# Notebook: a nanobody against a Novosphingobium TonB family protein

## The problem at this site

The target is a TonB family protein from Novosphingobium. The patch addressed here is awkward because it is mostly greasy but not uniformly so. A loop rich in proline, with leucine and methionine beside it, offers flat, nonpolar surface and exposed backbone. Next to it, a helix presents a phenylalanine flanked by charged residues, both arginine and aspartate. A binder has to cover the loop closely and still answer the charges. The binder is a nanobody, a single antibody domain that makes contact mainly through three loops, CDR1 to CDR3.

All structures and binding effects below were computed from models, not measured in an experiment.

Target sequence: MERRFSLAISLMALLVSLPVQADPAATHDNAIVVVSPSLEAWSAQLFKDLDSKLQYPPSLAGMPLHTGVVAVKFNCSDSGAPAGIELQKSSGHRDLDFATMRAVKRISTLHPLPRGLTDDQKYIVRVLFSDTPEDMRAQGEKMRSEAARSNAWFTKGGNVAALEIVPLGG

Starting binder sequence: QVQLQESGGGLVQAGGSLRLSCAASGTLSGIGIMGWYRQAPGKERELVAGIYEDFYINYADSVKSRFTISRDNAKNTVYLQMNSLKPEDTAVYYCAAAISSPGSKTYWGQGTQVTVSS

A model of the two together, with the target as the first chain:
């Protein structure tokens, strides 16, 4: 039996990122201009940080390897650390749920936020854990079809994350 | 690296109980799973029980309901409470651990003998 980490993408982009336009005059100043990242750039950095914290729960010989999708909901605290972290949907396997919750708790910072997002914004990250390429593809396509069209990325080793931006007031 | 030290083995009569302990030392960051294996003479080493963190447990069918695994993460110590012991449980019992990372190695203790007499 080949053990493989597999992917799924589920993103719902519920906000349209406004492009950050460079100010031509700013290229001549010594002042430091802090530019809010696009949603795409912010999500990529978030996934890179999360990927470095996600680890497929290890197994010993003779123990089953679990697969499934974990969804974790959170918001950004004033300090930039994730807050309000709660399990949105269990995978049905406590080891996968724990690994995902721990990884989200260890996100270094959510700052700087993309333009147009406020402290009230809530996020849902979905992580697929899978041990076969076929399961990765099948569940990945399902997660992708259920989410808003968005940028997604895959982690080497079968961990995949998707970001959903929850509509305010919705 | 991780070093594992078992204790608690010995000689016991059938129907008796033993409690095994295994303490981990060394580079302990990321130990996500610990477990117990056993090897009887002339047989392959087999899984007895495994525990992820301190809450997710898997048992071999032959020891379900008789053995209980537990773990104290603060001490990086895993325990195996063995009740209703049978002569078939006679083996060298090995502690095992793996670090939470892709391609992680399994670390092994030196083993402790458990002998169950009729």
């Amino acid at each position: 039996m080949e053990r493989r980490f597999s992917l799924a993408i589920s993103l719902m982009a519920l906000l349209v990122s406004l492009p950050v336009q460079a100010d031509p005059a700013a290229t001549h100043d010594n002042a430091i201009v802090v530019v809010s990242p696009s949603l795409e750039a912010w999500s990529a950095q978030l996934f890179k940080d999360l990927d470095s914290k996600l680890q497929y729960p290890p197994s010993l010989a003779g123990m089953p390897l679990h697969t499934g999708v974990v969804a974790v909901k959170f918001n950004c605290s004033d300090s930039g650390a994730p807050a309000g972290i709660e399990l949105q949907k269990s995978s049905g396997h406590r080891d996968l749920d724990f690994a995902t919750m721990r990884a989200v708790k260890r996100i270094s910072t959510l700052h700087p936020l993309p333009r147009g997002l406020t402290d009230d914004q809530k996020y849902i990250v979905r992580v697929l854990f899978s041990d076969t390429p076929e399961d990765m593809r099948a569940q990945g396509e399902k997660m992708r079809s259920e989410a808003a069209r968005s940028n997604a990325w895959f982690t080497k080793g079968g961990n995949v994350a998707a970001l959903e931006i929850v509509p305010l007031g919705g | 690296q991780v070093q594992l030290q078992e204790s608690g083995g010995g000689l016991v009569q059938a129907g008796g109980s033993l409690r095994l302990s295994c303490a981990a030392s060394g580079t302990l960051s990321g130990i996500g799973i610990m477990g117990w294996y056993r090897q009887a003479p002339g047989k392959e080493r087999e899984l007895v029980a495994g525990i992820y963190e301190d809450f997710y447990i898997n048992y071999a069918d032959s020891v379900k309901s008789r053995f209980t695994i537990s773990r104290d993460n603060a001490k990086n110590t895993v325990y195996l409470q063995m009740n209703s012991l049978k002569p078939e449980d006679t083996a060298v019992y090995y502690c095992a651990a793996a670090i939470s990372s892709p391609g992680s190695k399994t670390y092994w203790g030196q083993g402790t003998q458990v002998t169950v007499s009729s």

Residues are numbered sequentially along each chain as shown, not by an antibody numbering scheme.

In the starting model, the binder's Ile33 (CDR1) lay against the target's Pro58, Leu60 and Met63. In CDR2, Tyr52 covered Pro57, Asp95 and Phe98, while Glu53 packed on Phe98 and formed a salt bridge with Arg102. Framework residue Tyr37 packed on Leu60 and hydrogen-bonded to the backbone of Ala61.

## Step 1: I33V

This mutation trimmed a CDR1 side chain at the centre of the loop contact, where Ile33 packed on the target's Pro58, Leu60 and Met63.

Binding of the binder after I33V was predicted to be better than that of the starting design, so Val33 was carried forward. Val33 kept all three contacts, and the binder's Asn58 now packed on Met63, while Leu47 lost its contact there. A likely reason is that the smaller side chain fits this crowded spot with less strain.

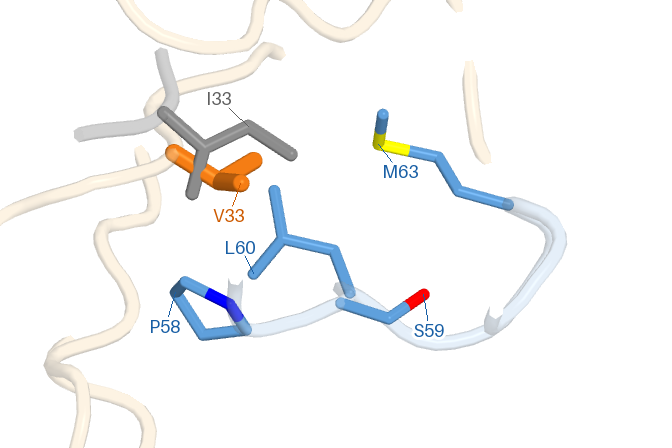
Close-up of I33V, with the old side chain in gray, the new one in orange and the target's residues, including Pro58, Leu60 and Met63, in blue. The close-ups each come from a single predicted structure, whose polar contacts are dashed; only those that persist from model to model count as bonds in the text.

## Step 2: M34W, E53Y and A98S

Three loops changed together. Met34 (CDR1) made only slight contact with the target's Leu60. Glu53 (CDR2) packed on Phe98 and held its salt bridge with Arg102. Ala98 (CDR3) packed on Pro58 and Leu60.

Applied to this binder, the trio was predicted to be detrimental to binding the target, and the best design so far was unchanged. Trp34 still only grazed Leu60 despite its size. Tyr53 stayed on Phe98 but had a hydrogen bond to Arg102 in place of the salt bridge, and Ser98 kept only marginal contact with Pro58 and Leu60. The loss of negative charge opposite an arginine may have contributed, but the three effects cannot be separated.

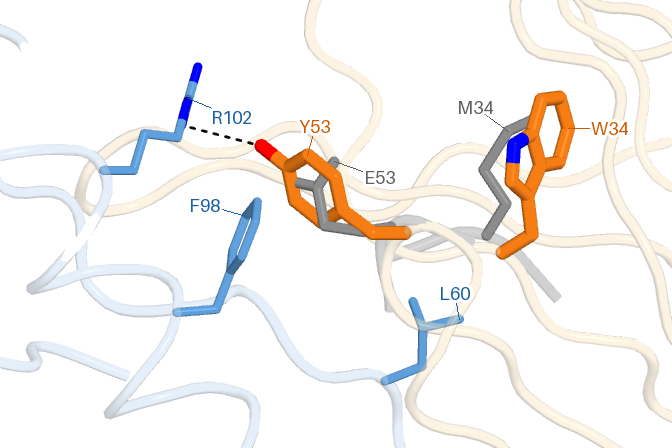
Close-up of E53Y and M34W, with the target's Leu60, Phe98 and Arg102.

## Step 3: E53L, S100E and G103R

Here Glu53 was replaced again, this time by a nonpolar residue, along with two changes in CDR3. Ser100 packed on the target's Gln55 and hydrogen-bonded to the backbone of the target's Tyr56. Gly103 had no steady contact with the target.

Entry type: variant. Change: E53L, S100E and G103R. Predicted verdict: destabilizing for binding. The best design so far stayed in place. Leu53 kept its packing on Phe98 but could not pair with Arg102. Glu100 took up a salt bridge with that arginine and packed on Gln55 and Pro58, while Arg103 found no steady partner. The acid at position 100 apparently did not make up for the whole set of changes, though the model does not show which of them cost most.

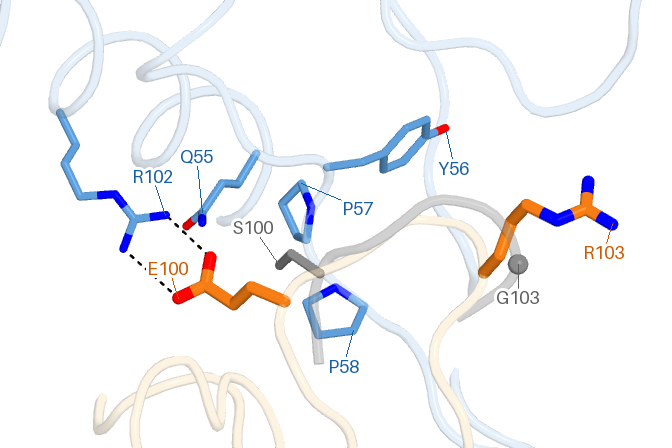
Close-up of S100E and G103R, with the target's Gln55, Tyr56, Pro58 and Arg102 among the residues drawn.

## Step 4: V33I, M34L and Y56N

This set restored isoleucine at position 33 and changed two other residues. Val33 packed on Pro58, Leu60 and Met63, and Met34 made slight contact with Leu60. The binder's Tyr56 (CDR2) packed on the target's His66 and hydrogen-bonded to it.

Introduced into this binder, the three mutations together were a predicted setback for binding, and none was kept. The modelled binder shifted on the target. Ile33 now touched Ser59, Leu60 and Met63, Leu34 still made little contact, and Asn56 had only a weak brush with His66. Tyr52 left Pro57, Asp95 and Phe98 for Met63 and the backbone of Pro64. Replacing an aromatic ring with a small polar group at position 56 may have loosened that edge, but the set does not isolate it.

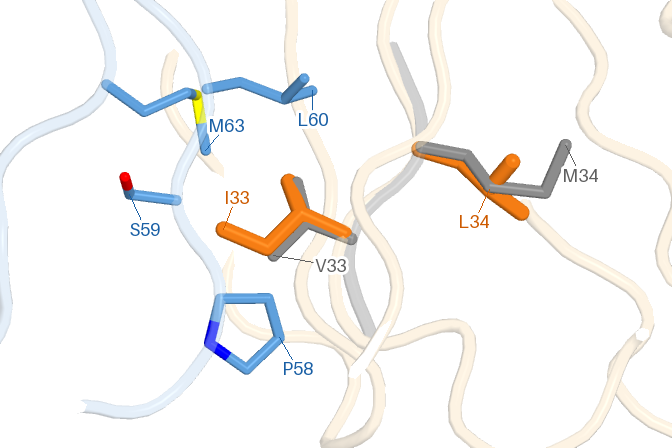
Close-up of V33I and M34L, with the old binder laid onto the new pose and the target's Pro58, Ser59, Leu60 and Met63 drawn.

## Step 5: N58Q

A single change in CDR2 lengthened a polar side chain. Asn58 packed on the target's Met63.

Binding of the binder after N58Q was predicted to be worse than that of the best design so far, which therefore kept Asn58. Gln58 held Met63 and added Pro64, so the local contact did not suffer. Elsewhere, Val33 lost Pro58, and Tyr52 gave up Pro57 and Asp95 while gaining Met63 and a hydrogen bond to Ser59. Those losses may account for the result, but the contacts do not explain why one extra carbon would cause them.

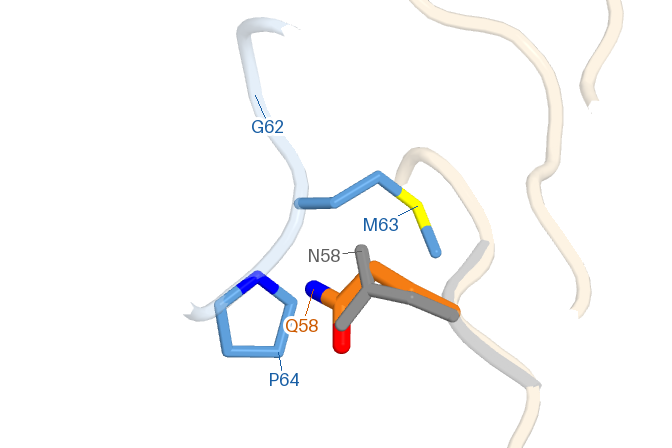
Close-up of N58Q, with the old binder laid onto the new pose and the target's Gly62, Met63 and Pro64 drawn.

## Step 6: A96I

Ala96, in CDR3, packed on the target's Leu60. This mutation put a much larger nonpolar side chain in its place.

Applied to this binder, A96I was predicted to be strongly detrimental to binding the target, and Ala96 stayed. Ile96 still packed on Leu60, and contacts were even gained elsewhere, by Leu47 with Met63 and by Tyr56 with Asp95. The contact pattern does not explain so large a drop. Crowding from the added bulk is one possible inference.

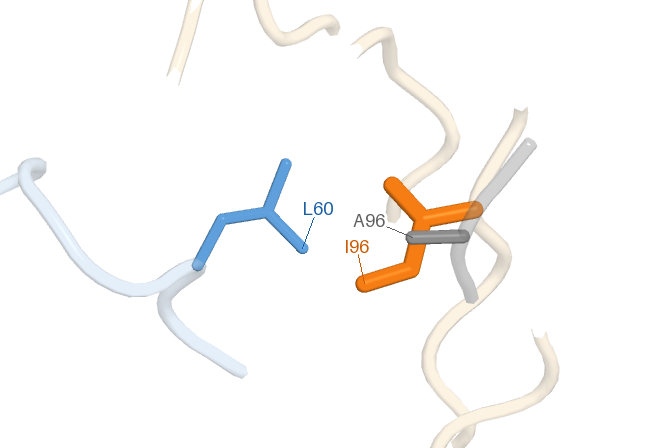
Close-up of A96I, with the target's Leu60.

## Step 7: G35D, E53L and Y56D

Gly35 (CDR1) sat close to Leu60 with little real contact. Glu53 held its salt bridge with Arg102 and packed on Phe98, and Tyr56 packed on and hydrogen-bonded to His66.

Entry type: variant. Change: G35D, E53L and Y56D. Predicted verdict: strongly destabilizing for binding. The best design so far was retained. The model could not place this variant reliably on the target, so no new contacts can be read from it. The set removed both the acid facing Arg102 and the aromatic ring near His66, which may be part of the reason, but the mutations were not tested apart.

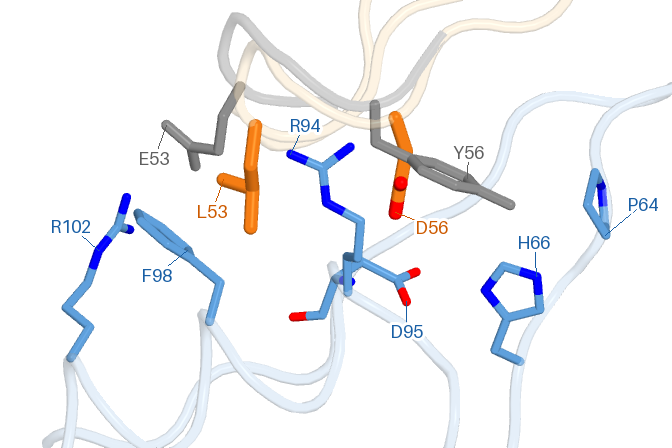
Close-up of Y56D and E53L, with the variant laid onto the earlier design's pose and the target's His66, Asp95, Phe98 and Arg102 among the residues drawn.

## Step 8: V33T

Position 33 came up once more, now alone. Val33 packed on Pro58, Leu60 and Met63 but had no polar bond to the target. Threonine is close to valine in size and carries a hydroxyl group.

Introduced into this binder, V33T was a predicted improvement for binding, and Thr33 joined the best design so far. It kept all three packing contacts and added a hydrogen bond to the backbone of Pro58. That extra bond, gained without extra bulk, is the likely reason.

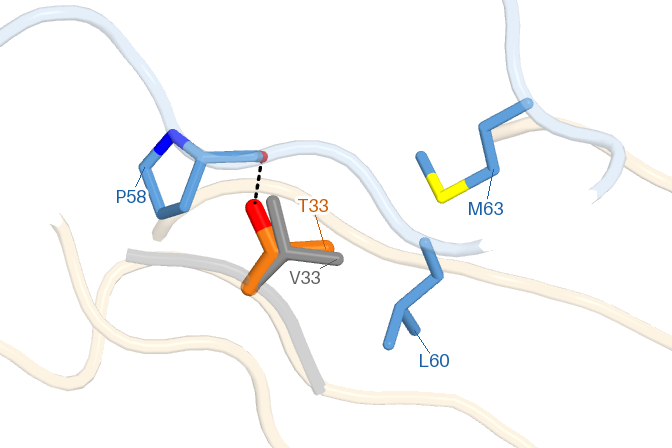
Close-up of V33T, with the target's Pro58, Leu60 and Met63.

## Step 9: G50I, I51T and E53Q

Three CDR2 residues changed at once. Gly50 and Ile51 each had only faint contact with the target's Met63, while Glu53 held its place on Phe98 and its salt bridge with Arg102.

Binding of the binder after these three mutations was predicted to be far worse than that of the best design so far, which was kept. Ile50 packed on Leu60, Thr51 had no steady contact, and Gln53 hydrogen-bonded to Gln55 instead of engaging Phe98 and Arg102. Thr33 also lost Met63, and Ala98 lost Leu60. Glutamine is nearly the same size as glutamate but uncharged, so the missing salt bridge may have mattered, alongside whatever the other two changes did.

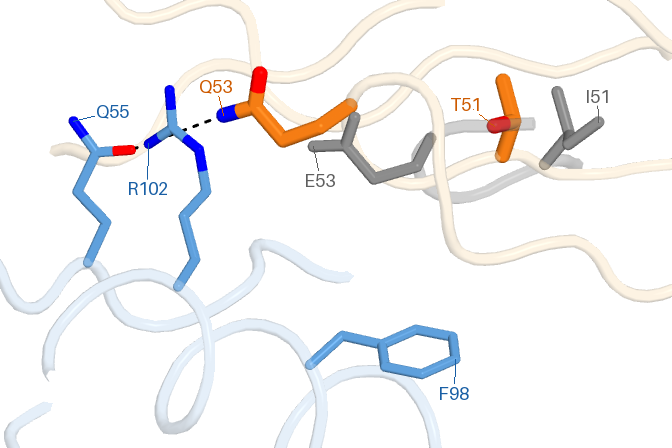
Close-up of E53Q and I51T, with the target's Gln55, Phe98 and Arg102.

## Step 10: Y52N

Tyr52 (CDR2) bridged the two halves of the site, packing on Pro57 and Pro58 in the loop and on Asp95 and Phe98 in the helix. This mutation replaced it with a small polar residue.

Applied to this binder, Y52N was predicted to be severely detrimental to binding the target, and Tyr52 remained. The variant had no dependable placement, so its contacts cannot be described. Asparagine lacks the broad aromatic surface that covered four target residues, which probably explains the loss.

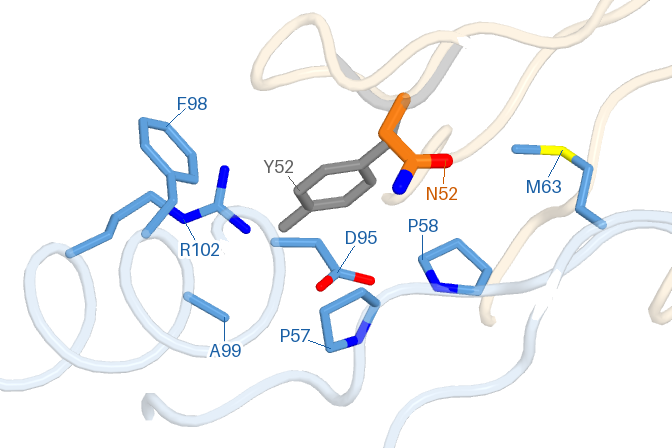
Close-up of Y52N, with the variant laid onto the earlier design's pose and the target's Pro57, Pro58, Asp95 and Phe98 among the residues drawn.

## Step 11: F55V, A98I and S100E

Phe55 (CDR2) packed on the target's Arg94 and Phe98. In CDR3, Ala98 packed on Pro58 and Leu60, and Ser100 packed on Pro58 and hydrogen-bonded to the backbone of the target's Tyr56.

Entry type: variant. Change: F55V, A98I and S100E. Predicted verdict: stabilizing for binding. All three were carried forward. Val55 kept Phe98 but let go of Arg94. Ile98 held Pro58 and Leu60 with a larger nonpolar surface, and Glu100 packed on Gln55 and Pro58, this time without a salt bridge. Tyr52 also gained a hydrogen bond to Arg102, while the binder's Tyr56 exchanged its hydrogen bond to His66 for packing on Met63. The fuller greasy contact from Ile98 may have helped, but credit cannot be divided among the three.

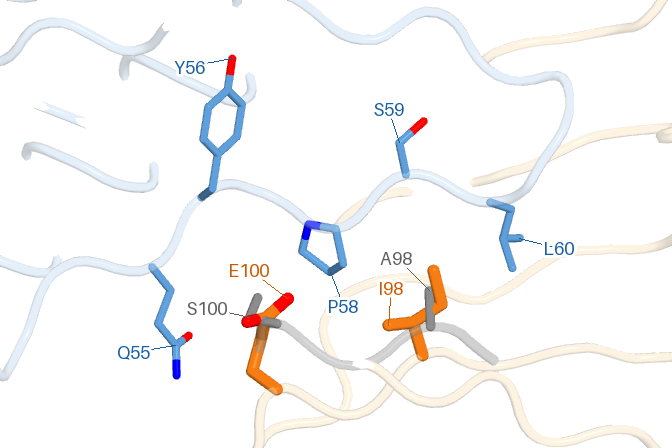
Close-up of S100E and A98I, with the target's Gln55, Tyr56, Pro58 and Leu60 among the residues drawn.

## Step 12: N58Y

Position 58 was revisited with an aromatic residue. Asn58 now packed on both Met63 and Pro64.

Introduced into this binder, N58Y was predicted to be a neutral change for binding, and the best design so far kept Asn58. Tyr58 packed on the same two residues. The larger ring brought no new partner, which fits the absence of a gain.

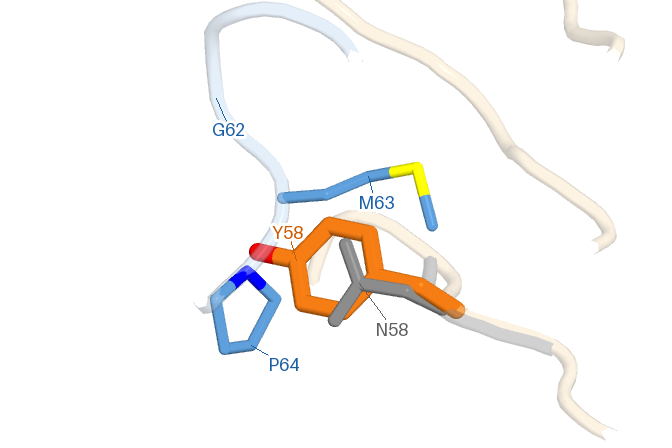
Close-up of N58Y, with the target's Gly62, Met63 and Pro64.

## Step 13: G32S, G50Y and Y56Q

Gly32 (CDR1) lay near Pro58 and Gly50 near Met63, each with minimal contact. Tyr56 packed on Met63, His66 and Asp95.

Binding of the binder after this set was predicted to be far worse than that of the best design so far, which did not change. Ser32 did no more than Gly32 had. Tyr50 packed on Met63, but Gln56 kept only Asp95. Thr33 lost both its packing on Pro58 and its hydrogen bond there, and Tyr52 lost its hydrogen bond to Arg102. A bulky residue in place of Gly50 may have disturbed its neighbours, although the loss of the Tyr56 ring is an equally open explanation.

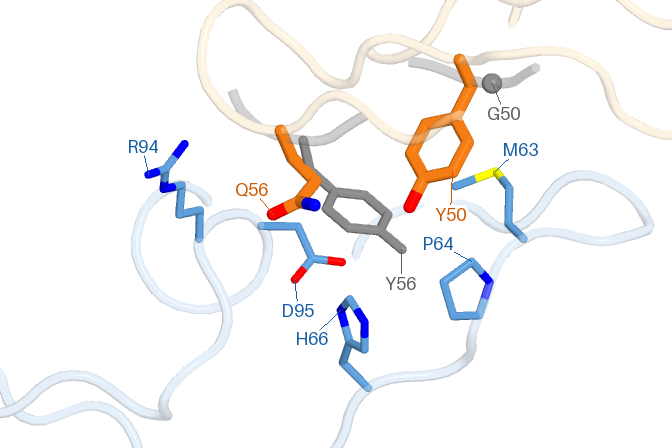
Close-up of Y56Q and G50Y, with the target's Met63, His66 and Asp95 among the residues drawn.

## Step 14: G30I, I31M and N58Y

Gly30 and Ile31, both in CDR1, had no steady contact with the target. Asn58 packed on Met63 and Pro64.

Applied to this binder, the combination was predicted to be neutral for binding the target, and it was not adopted. Ile30 and Met31 still reached nothing steadily, and Tyr58 kept the two contacts of Asn58. Glu100 lost its packing on Gln55, without a visible penalty. Side chains that stay clear of the target would be expected to change little.

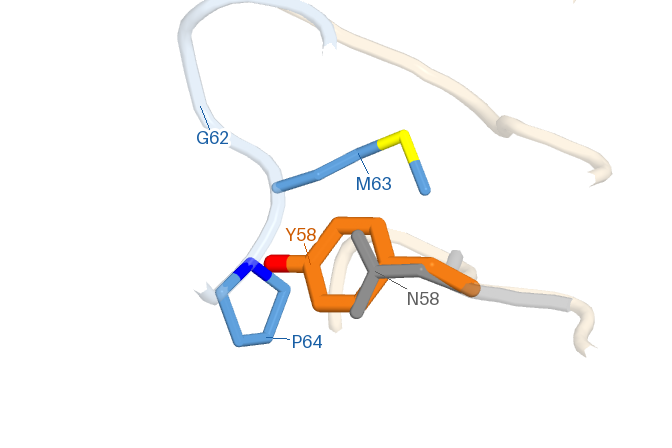
Close-up of N58Y, with the target's Gly62, Met63 and Pro64.

## Step 15: G103P

Gly103, late in CDR3, had no steady target contact, and this mutation replaced it with a more rigid residue.

Entry type: variant. Change: G103P. Predicted verdict: neutral for binding. Gly103 was kept. Pro103 made no steady contact either, in line with a position outside the interface.

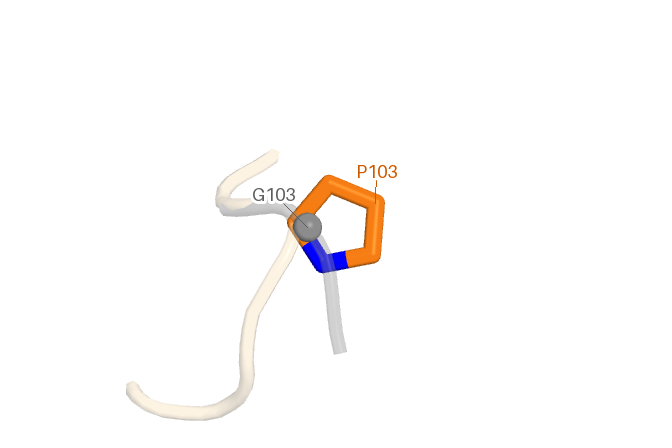
Close-up of G103P, with no target residue close enough to be drawn.

## The design that came through

The overall best was the design reached at step 11. It differs from the start by I33T, F55V, A98I and S100E, and its predicted binding is far better than that of the starting design.

Final binder sequence: QVQLQESGGGLVQAGGSLRLSCAASGTLSGIGTMGWYRQAPGKERELVAGIYEDVYINYADSVKSRFTISRDNAKNTVYLQMNSLKPEDTAVYYCAAIIESPGSKTYWGQGTQVTVSS

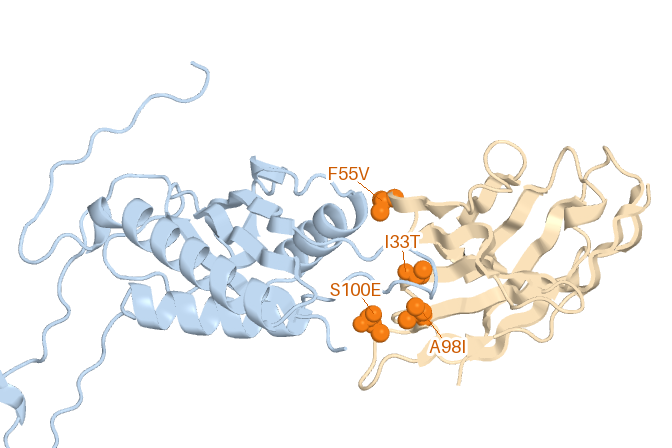
The whole final complex, with the target in pale blue, the binder in pale orange and the side chains that differ from the start shown as orange spheres.

## What this target wants from a binder

The predictions favor a compact residue at position 33, against the target's Pro58, Leu60 and Met63. Valine improved on isoleucine and threonine improved on valine, which suggests modest size plus a hydroxyl that can bond to the loop backbone.

At position 52 they favor a broad aromatic side chain spanning the prolines, Asp95 and Phe98, since asparagine there was heavily penalized. Position 56 also seems to want its tyrosine, near Met63, His66 and Asp95. Asparagine, aspartate and glutamine all appeared in weaker variants, but always with other changes.

Position 53 appears to call for an acid facing Arg102. Tyrosine, leucine and glutamine each came with a loss, though never alone. Glutamate at position 100 is compatible with a strong design, but it appeared in both a losing and a winning set, so its own value is unsettled.

In CDR3, the greasy loop seems to accept isoleucine at position 98, where serine accompanied a loss. Position 96 is different: alanine is favored, and isoleucine was sharply unfavorable even though it touched the same leucine. Valine at position 55 is acceptable as part of the winning set, but its separate effect is unknown.

Position 58 tolerates asparagine or tyrosine, while glutamine was predicted to be worse. Changes at positions 30, 31 and 103 offer little, as these residues do not reach the target. What to avoid, on these predictions, is bulk at position 96, loss of the ring at position 52 and, more tentatively, loss of the acid at position 53 or large side chains in place of Gly50.